Side-chain replacements in a nanobody designed against a DUF4258 protein

The target is a bacterial DUF4258 domain-containing protein.

Target sequence: MNESCLSIKYTNHAIEFMAKRGITEEEVEFSILKGETIESYPEDKPFPSKLILTFVNGRPIHIVLARDEKSKKCFVVTAYEPTLDKFELNYKTRKRRL

Starting nanobody sequence: EVQLAESGGGLVEPGGSLRLSCAASGRTSSIFYMGWGRQAPGKQRELVATIDRFGVTYYVDSVKGRFTISRDNAKNTVYLQMNSLKPEDTAVYYCNAASLWDLIEGPGSWGQGTQVTVSS

A model of the two together, with the target as the first chain:
Amino acid sequence: MNESCLSIKYTNHAIEFMAKRGITEEEVEFSILKGETIESYPEDKPFPSKLILTFVNGRPIHIVLARDEKSKKCFVVTAYEPTLDKFELNYKTRKRRL
Amino acid sequence: EVQLAESGGGLVEPGGSLRLSCAASGRTSSIFYMGWGRQAPGKQRELVATIDRFGVTYYVDSVKGRFTISRDNAKNTVYLQMNSLKPEDTAVYYCNAASLWDLIEGPGSWGQGTQVTVSS
């Protein structure tokens, strides 16, 4: 289980790109609850962030989520459908570029 | 603070190509994404292309297949290769950079703009 969010706020960036990519708030909130954290960025400011993978109706979805550890407020920074141009077949391992 | 310097705009015939560059300076280590917006006369500014720190790109539908955004992290520079230009692409193109902080609190940084004109 990923760390809980007392509230979820979508940045304007996230809202715009979710609309353009056909990703709904329901899918994102499912991903926050049930998804797998595949990368963590504890050094991110103002709050640490992480990359979450889930599958919704067979679609792989990546969410970048920032969390204020004190207030437990979460911020959806962006959401996208990963491609095999950048990721291995598991959608969580990045392809190495030479 | 982040300062943005655009270059590469100009006048080009339909079907031609231009390459825009945007160099970021100042507190660049926190930049989450860089990108380009454009504004034609009488229209609202629209986002054209972005690239984030993961290499994930976005393109507005009208430029897909014609424009390519790329990033040189060592130089804190983003490029927009614009091919097969159409008169509809005529606009002032603005570079944009945003940190994670900017995405949460807003607003990010925008450049001064560079004019792209596509006409016979």

Every structure and outcome described here reflects a computational prediction of the interface, and none is a laboratory measurement.

The first design makes the replacement L103N in CDR3 of the nanobody, where the leucine rests against H13 in a target helix. Predicted affinity falls relative to the starting sequence, which remains the parent, meaning the best design so far and the basis for the next. The variant cannot be placed reliably on the target, so its contacts are unknown. A small polar amide is probably a poor substitute for leucine's nonpolar surface.

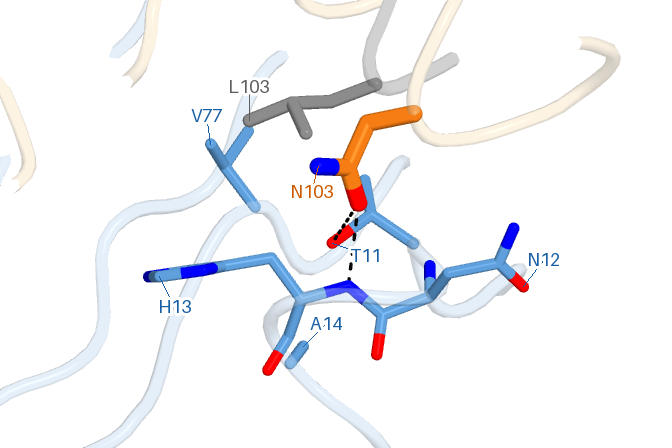
Binder replacement L103N, with the old side chain in gray, the new one in orange and target residues, including T11, H13 and V77, in blue. Only one of the repeated predictions is pictured each time, with dashes for its possible hydrogen bonds; the text counts only contacts that most of the models share.

In CDR2, Y58L replaces a tyrosine that lies against the target's helical residues F17 and K20. Predicted affinity is essentially unchanged, and the parent is kept. Leucine holds both contacts and also reaches target E16. The backbone of binder T57 gains a hydrogen bond to target R21, while binder L47 loses touch with F17. An aromatic ring appears to be dispensable here.

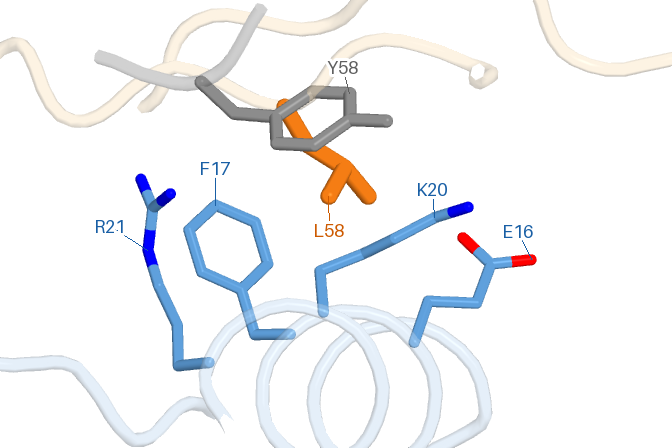
Y58L beside target residues E16, F17, K20 and R21.

V56T adds polarity to a CDR2 position where valine touches Y80 on a target strand. The design is level with the parent in predicted affinity and is not adopted. Threonine still meets Y80, and binder L100 picks up a contact with target K45. The similar branched shapes of threonine and valine may explain the tolerance.

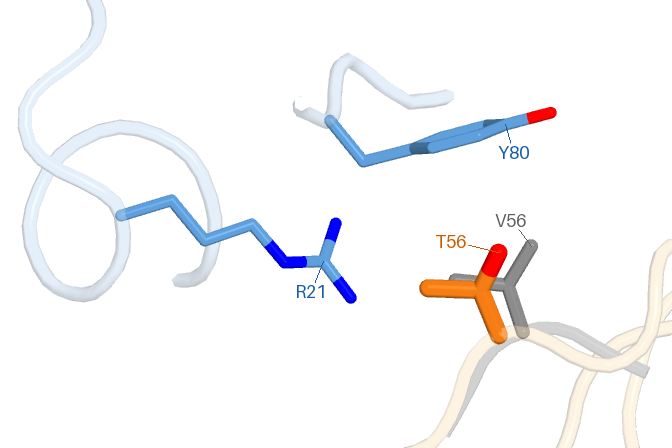
V56T with target residues R21 and Y80.

Y58A trims the binder tyrosine that contacts target F17 and K20 down to a methyl side chain. Predicted affinity falls, so the tyrosine stays. No dependable arrangement of the complex emerges. Since leucine is tolerated at this position, the likely problem is that alanine is too short to reach the helix.

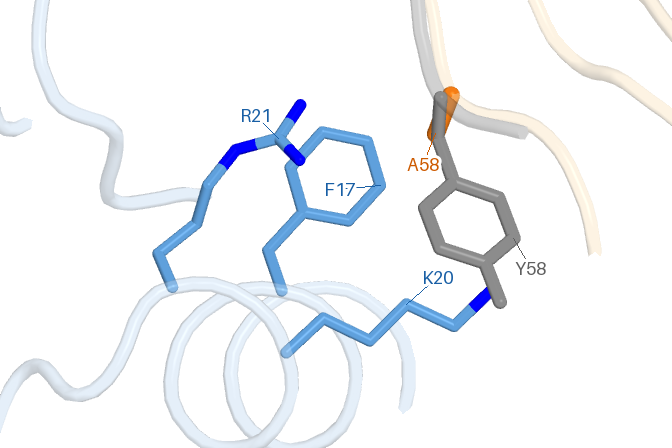
Y58A near target residues F17, K20 and R21.

The next design, Y58I, puts isoleucine in place of the same tyrosine, which rests on target F17 and K20. The result is a fall in predicted affinity, and the parent stands. The binding geometry is too uncertain to assign contacts. Isoleucine matches leucine in size and hydrophobicity, which points to shape: a branch right beside the backbone may fit this site poorly.

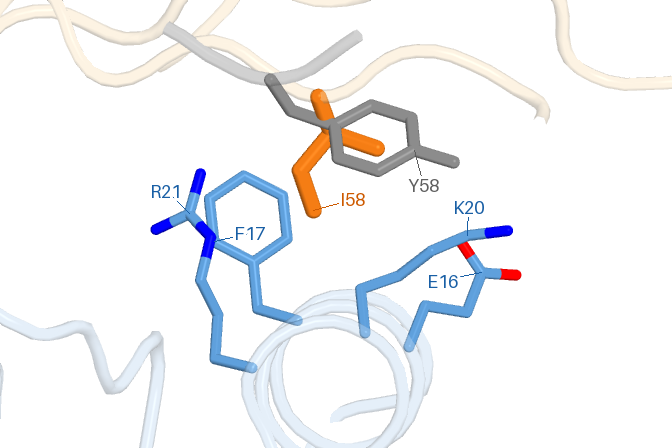
Y58I with target residues E16, F17, K20 and R21.

In CDR1, Y33Q exchanges a tyrosine that leans on target H13 for glutamine. Predicted affinity drops, and the replacement is discarded. The prediction does not settle on a trustworthy complex. One plausible reading is that the histidine ring is better served by a flat aromatic neighbor than by a flexible amide.

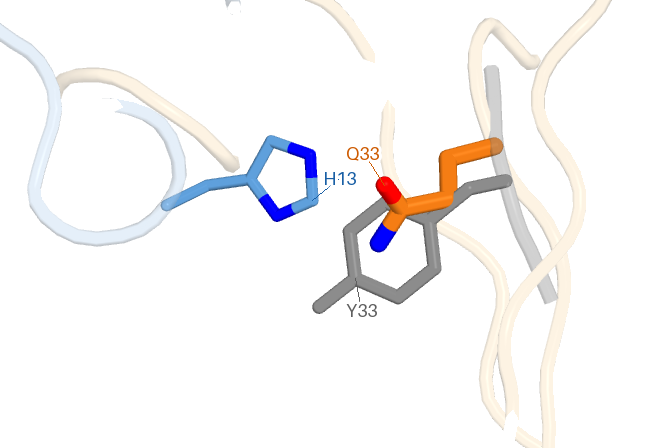
Y33Q next to target residue H13.

W101R introduces arginine into CDR3 in place of a tryptophan that touches P46 in a target loop. Predicted affinity rises sharply, and this design becomes the parent. Arginine also lies against P46, so the contacts do not explain the gain. A charged side chain may suit a partly exposed position better than a large indole, and it could complement target D44 in the same loop, although no such salt bridge is seen.

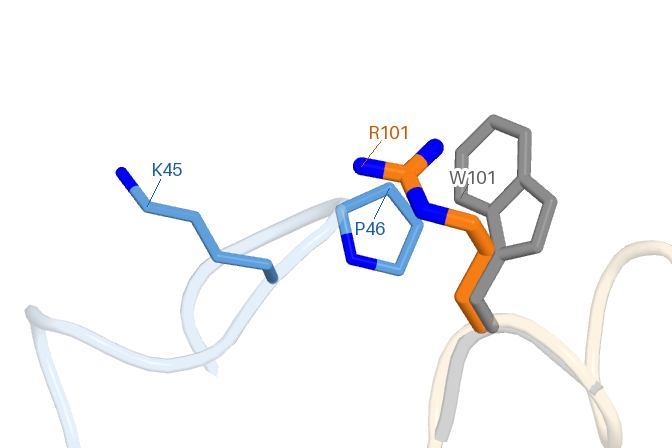
W101R beside target residues K45 and P46.

With R101 in place, F32M alters the CDR1 phenylalanine that sits on the target's strand residues V64, V77 and T78. This lowers predicted affinity and is not carried forward. Methionine only grazes V64 and V77 and no longer meets T78, although binder L100 gains a contact with target A66. The broad, rigid ring probably covers this patch more fully than a slender chain can.

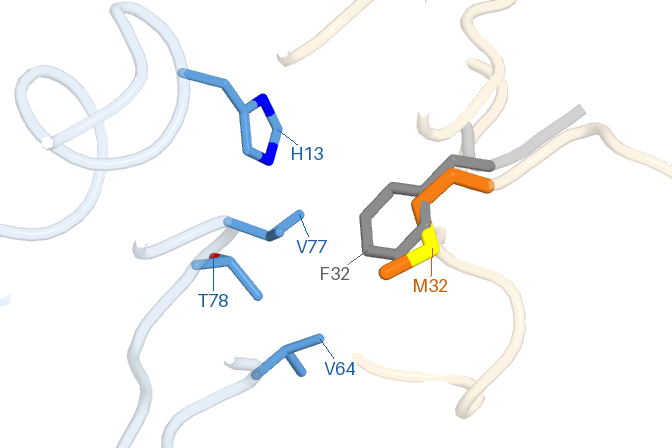
F32M with target residues H13, V64, V77 and T78.

L100G removes the side chain of a CDR3 leucine that, in this parent, contacts target D44 and V77. Predicted affinity falls steeply, and leucine is retained. The nanobody's position on the target becomes uncertain. Glycine would be expected both to leave a gap between the target's loop and strand and to make CDR3 more flexible.

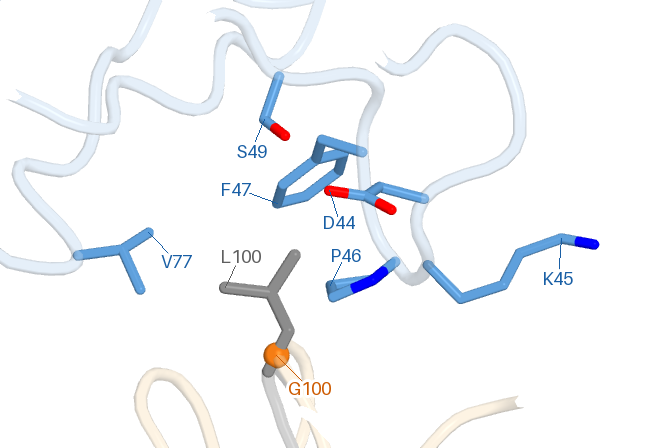
L100G among target residues including D44, P46, F47 and V77.

V56Y places a large aromatic residue where the binder's valine touches target Y80. There is no appreciable change in predicted affinity, and valine is kept. The tyrosine reaches target Y80, P82 and K86 and forms a hydrogen bond to the backbone of target T83, while binder F54 also comes to touch Y80. The added contacts bring no evident benefit, perhaps because ordering and desolvating the larger side chain offsets them.

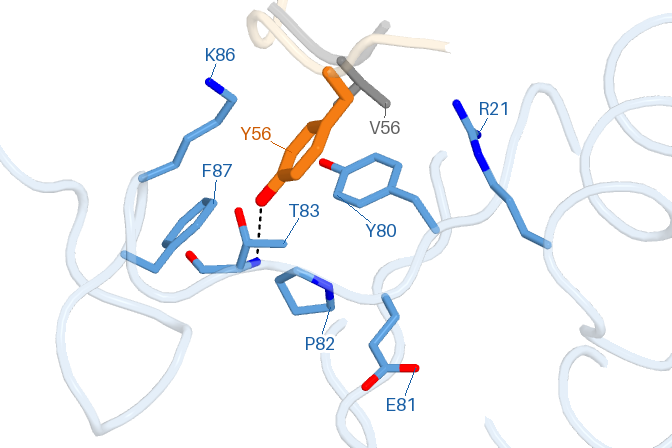
V56Y with target residues including Y80, P82, T83 and K86.

In CDR3, I104M replaces an isoleucine nestled against target P46, F47 and F75. Predicted affinity declines, leaving the parent as it is. Methionine touches the same residues, so no lost partner accounts for the result. The stiffer, branched isoleucine may fill this hydrophobic site more snugly and give up less freedom on binding.

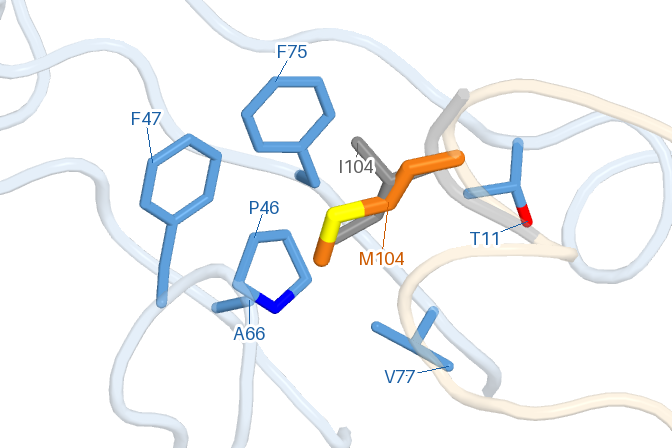
I104M near target residues including P46, F47 and F75.

L103I swaps the binder leucine that contacts target H13 for its isomer. Predicted affinity rises, and I103 joins R101 in the parent. Isoleucine keeps H13 and extends to target T11 and V77, while binder F32 loses its contact with target T78. Taken with the asparagine result, this suggests that the site favors a nonpolar side chain, with isoleucine's branching better placed to span helix and strand.

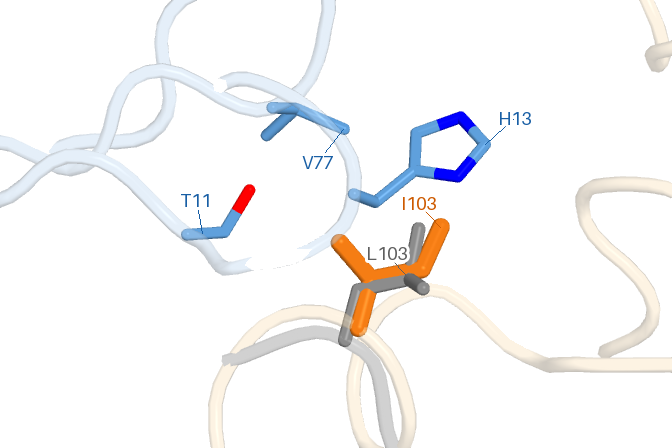
L103I with target residues T11, H13 and V77.

D102Q neutralizes and lengthens a CDR3 aspartate that has no persistent contact with the target. The replacement raises predicted affinity and is carried into the new parent. Glutamine finds no lasting partner either, but binder F32 regains target T78. The effect is presumably indirect, arising from a change in CDR3 conformation or from less negative charge on a loop that approaches target D44.

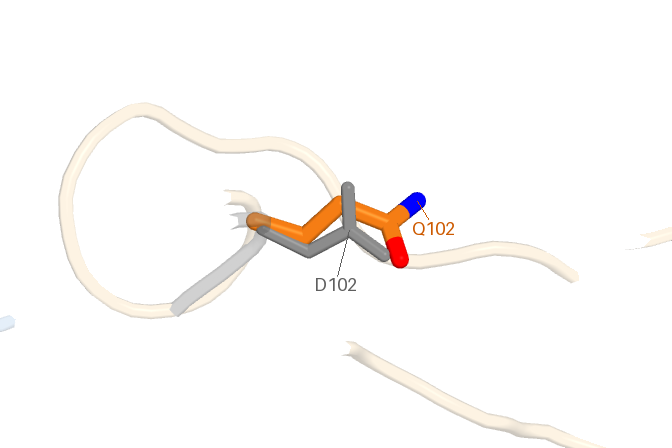
D102Q, with no target residue near enough to be shown.

L100I moves the branch point of the binder leucine that now lies against target D44, K45, P46 and V77. Predicted affinity goes down, and the design is set aside. Isoleucine holds D44 and V77 but loses K45 and P46. Together with the glycine result, this implies that the position needs both bulk and leucine's particular reach toward the target loop.

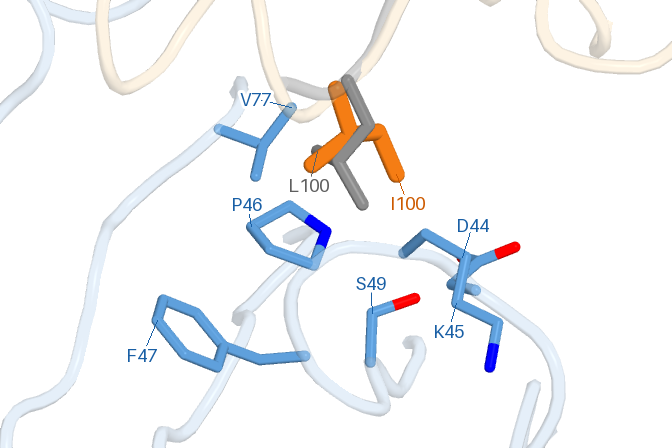
L100I among target residues including D44, K45, P46 and V77.

I104Q brings an amide to the site where the binder's isoleucine meets target P46, F47 and F75. A large fall in predicted affinity follows, so isoleucine stays. Glutamine keeps P46 and F75 but not F47, and binder L100 parts from target K45. The loss exceeds that with methionine, plausibly because glutamine adds the cost of burying a polar group to a less suitable shape.

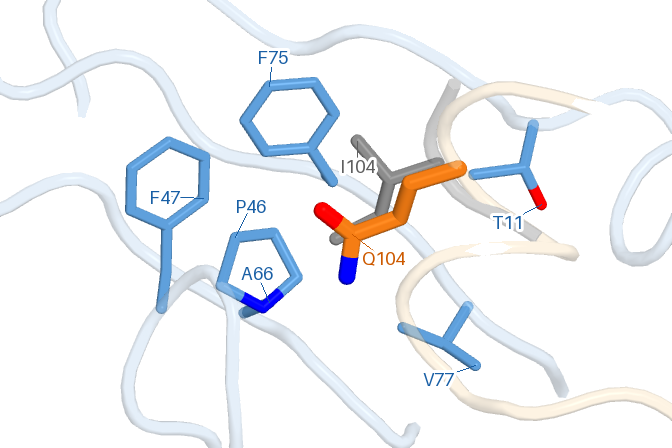
I104Q beside target residues including P46, F47 and F75.

In CDR2, F54N replaces a phenylalanine that rests on the target's strand residues Y41 and V64. Predicted affinity holds steady, and the parent is retained. Asparagine forms hydrogen bonds to target Y41 and R94, and its backbone also bonds to R94. These polar interactions seem to compensate for the lost nonpolar contact.

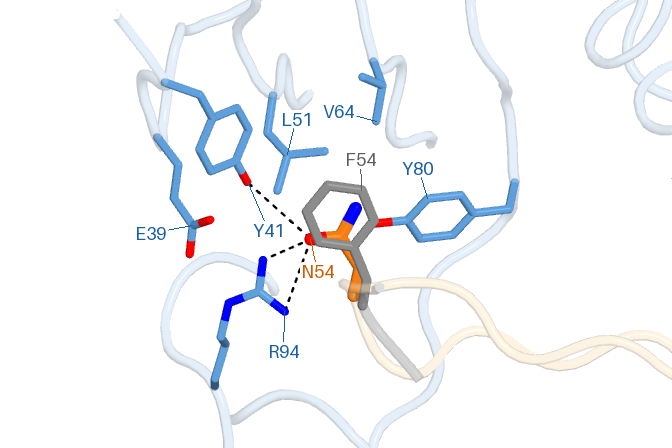
F54N with target residues including Y41, V64 and R94.

F32P puts proline into CDR1 in place of the phenylalanine covering target V64, V77 and T78. Predicted affinity falls markedly, and the replacement is rejected. Proline has no consistent contact with the target. Elsewhere, binder F54 loses target V64 and binder T50 comes to touch target F17. Proline gives up even the light contact that methionine keeps and may also distort the loop, which would explain its larger cost.

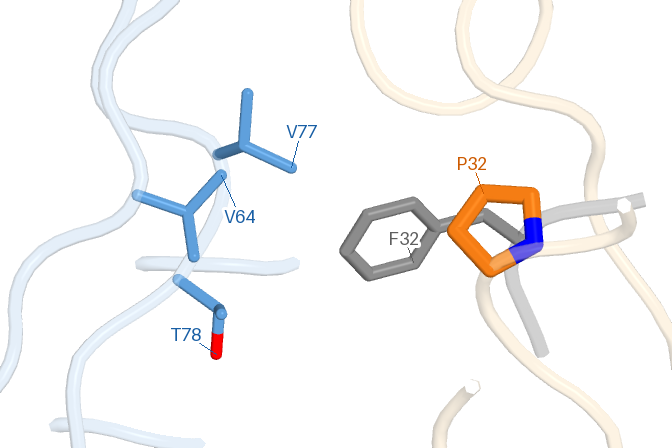
F32P near target residues V64, V77 and T78.

S30E adds a negative charge at a CDR1 serine that does not regularly touch the target. Predicted affinity stays about where it is, and serine is kept. Glutamate likewise forms no stable contact, even with nearby target K45, which suggests that the side chain mostly faces solvent.

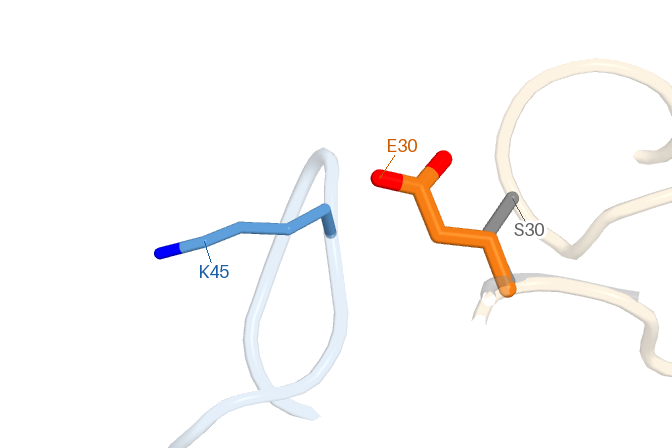
S30E with target residue K45.

The best design overall carries W101R, D102Q and L103I, which are adjacent in CDR3. Its predicted affinity is far above that of the starting nanobody, and its interface is modelled with confidence.

Final nanobody sequence: EVQLAESGGGLVEPGGSLRLSCAASGRTSSIFYMGWGRQAPGKQRELVATIDRFGVTYYVDSVKGRFTISRDNAKNTVYLQMNSLKPEDTAVYYCNAASLRQIIEGPGSWGQGTQVTVSS

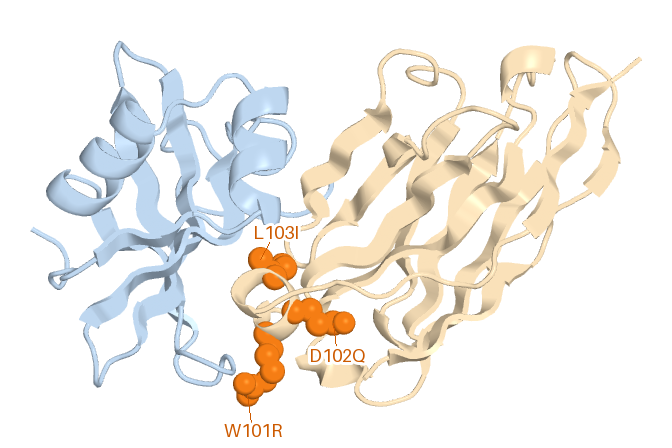
The whole final complex, with the target in pale blue, the binder in pale orange and the side chains that differ from the start as orange spheres.

The predictions favor a binder that covers the target's strand surface around V77, its D44 to F47 loop and its helical H13 with closely fitted, largely nonpolar side chains. In CDR1, this means aromatic F32 on target V64, V77 and T78, and Y33 against H13. In CDR3, it means leucine at 100 between the target loop and V77, isoleucine at 103 across T11, H13 and V77, and isoleucine at 104 against P46, F47 and F75. Between these anchors, arginine is strongly preferred to tryptophan at binder position 101, and neutral glutamine is preferred to aspartate at 102, though their own contacts do not show why.

CDR2 is more permissive in the predictions. Binder position 54 accepts phenylalanine or a hydrogen-bonding asparagine, 56 accepts valine, threonine or tyrosine, and 58 accepts tyrosine or leucine but not alanine or isoleucine. Binder R53 forms a salt bridge with target D44 and a hydrogen bond to target S49, but its importance is untested. At the anchoring positions, the predictions argue against polar amides at 33, 103 and 104, flexible methionine at 32 and 104, proline at 32 and glycine at 100. They also argue against treating leucine and isoleucine as interchangeable, since leucine fares better at 58 and 100 and isoleucine at 103.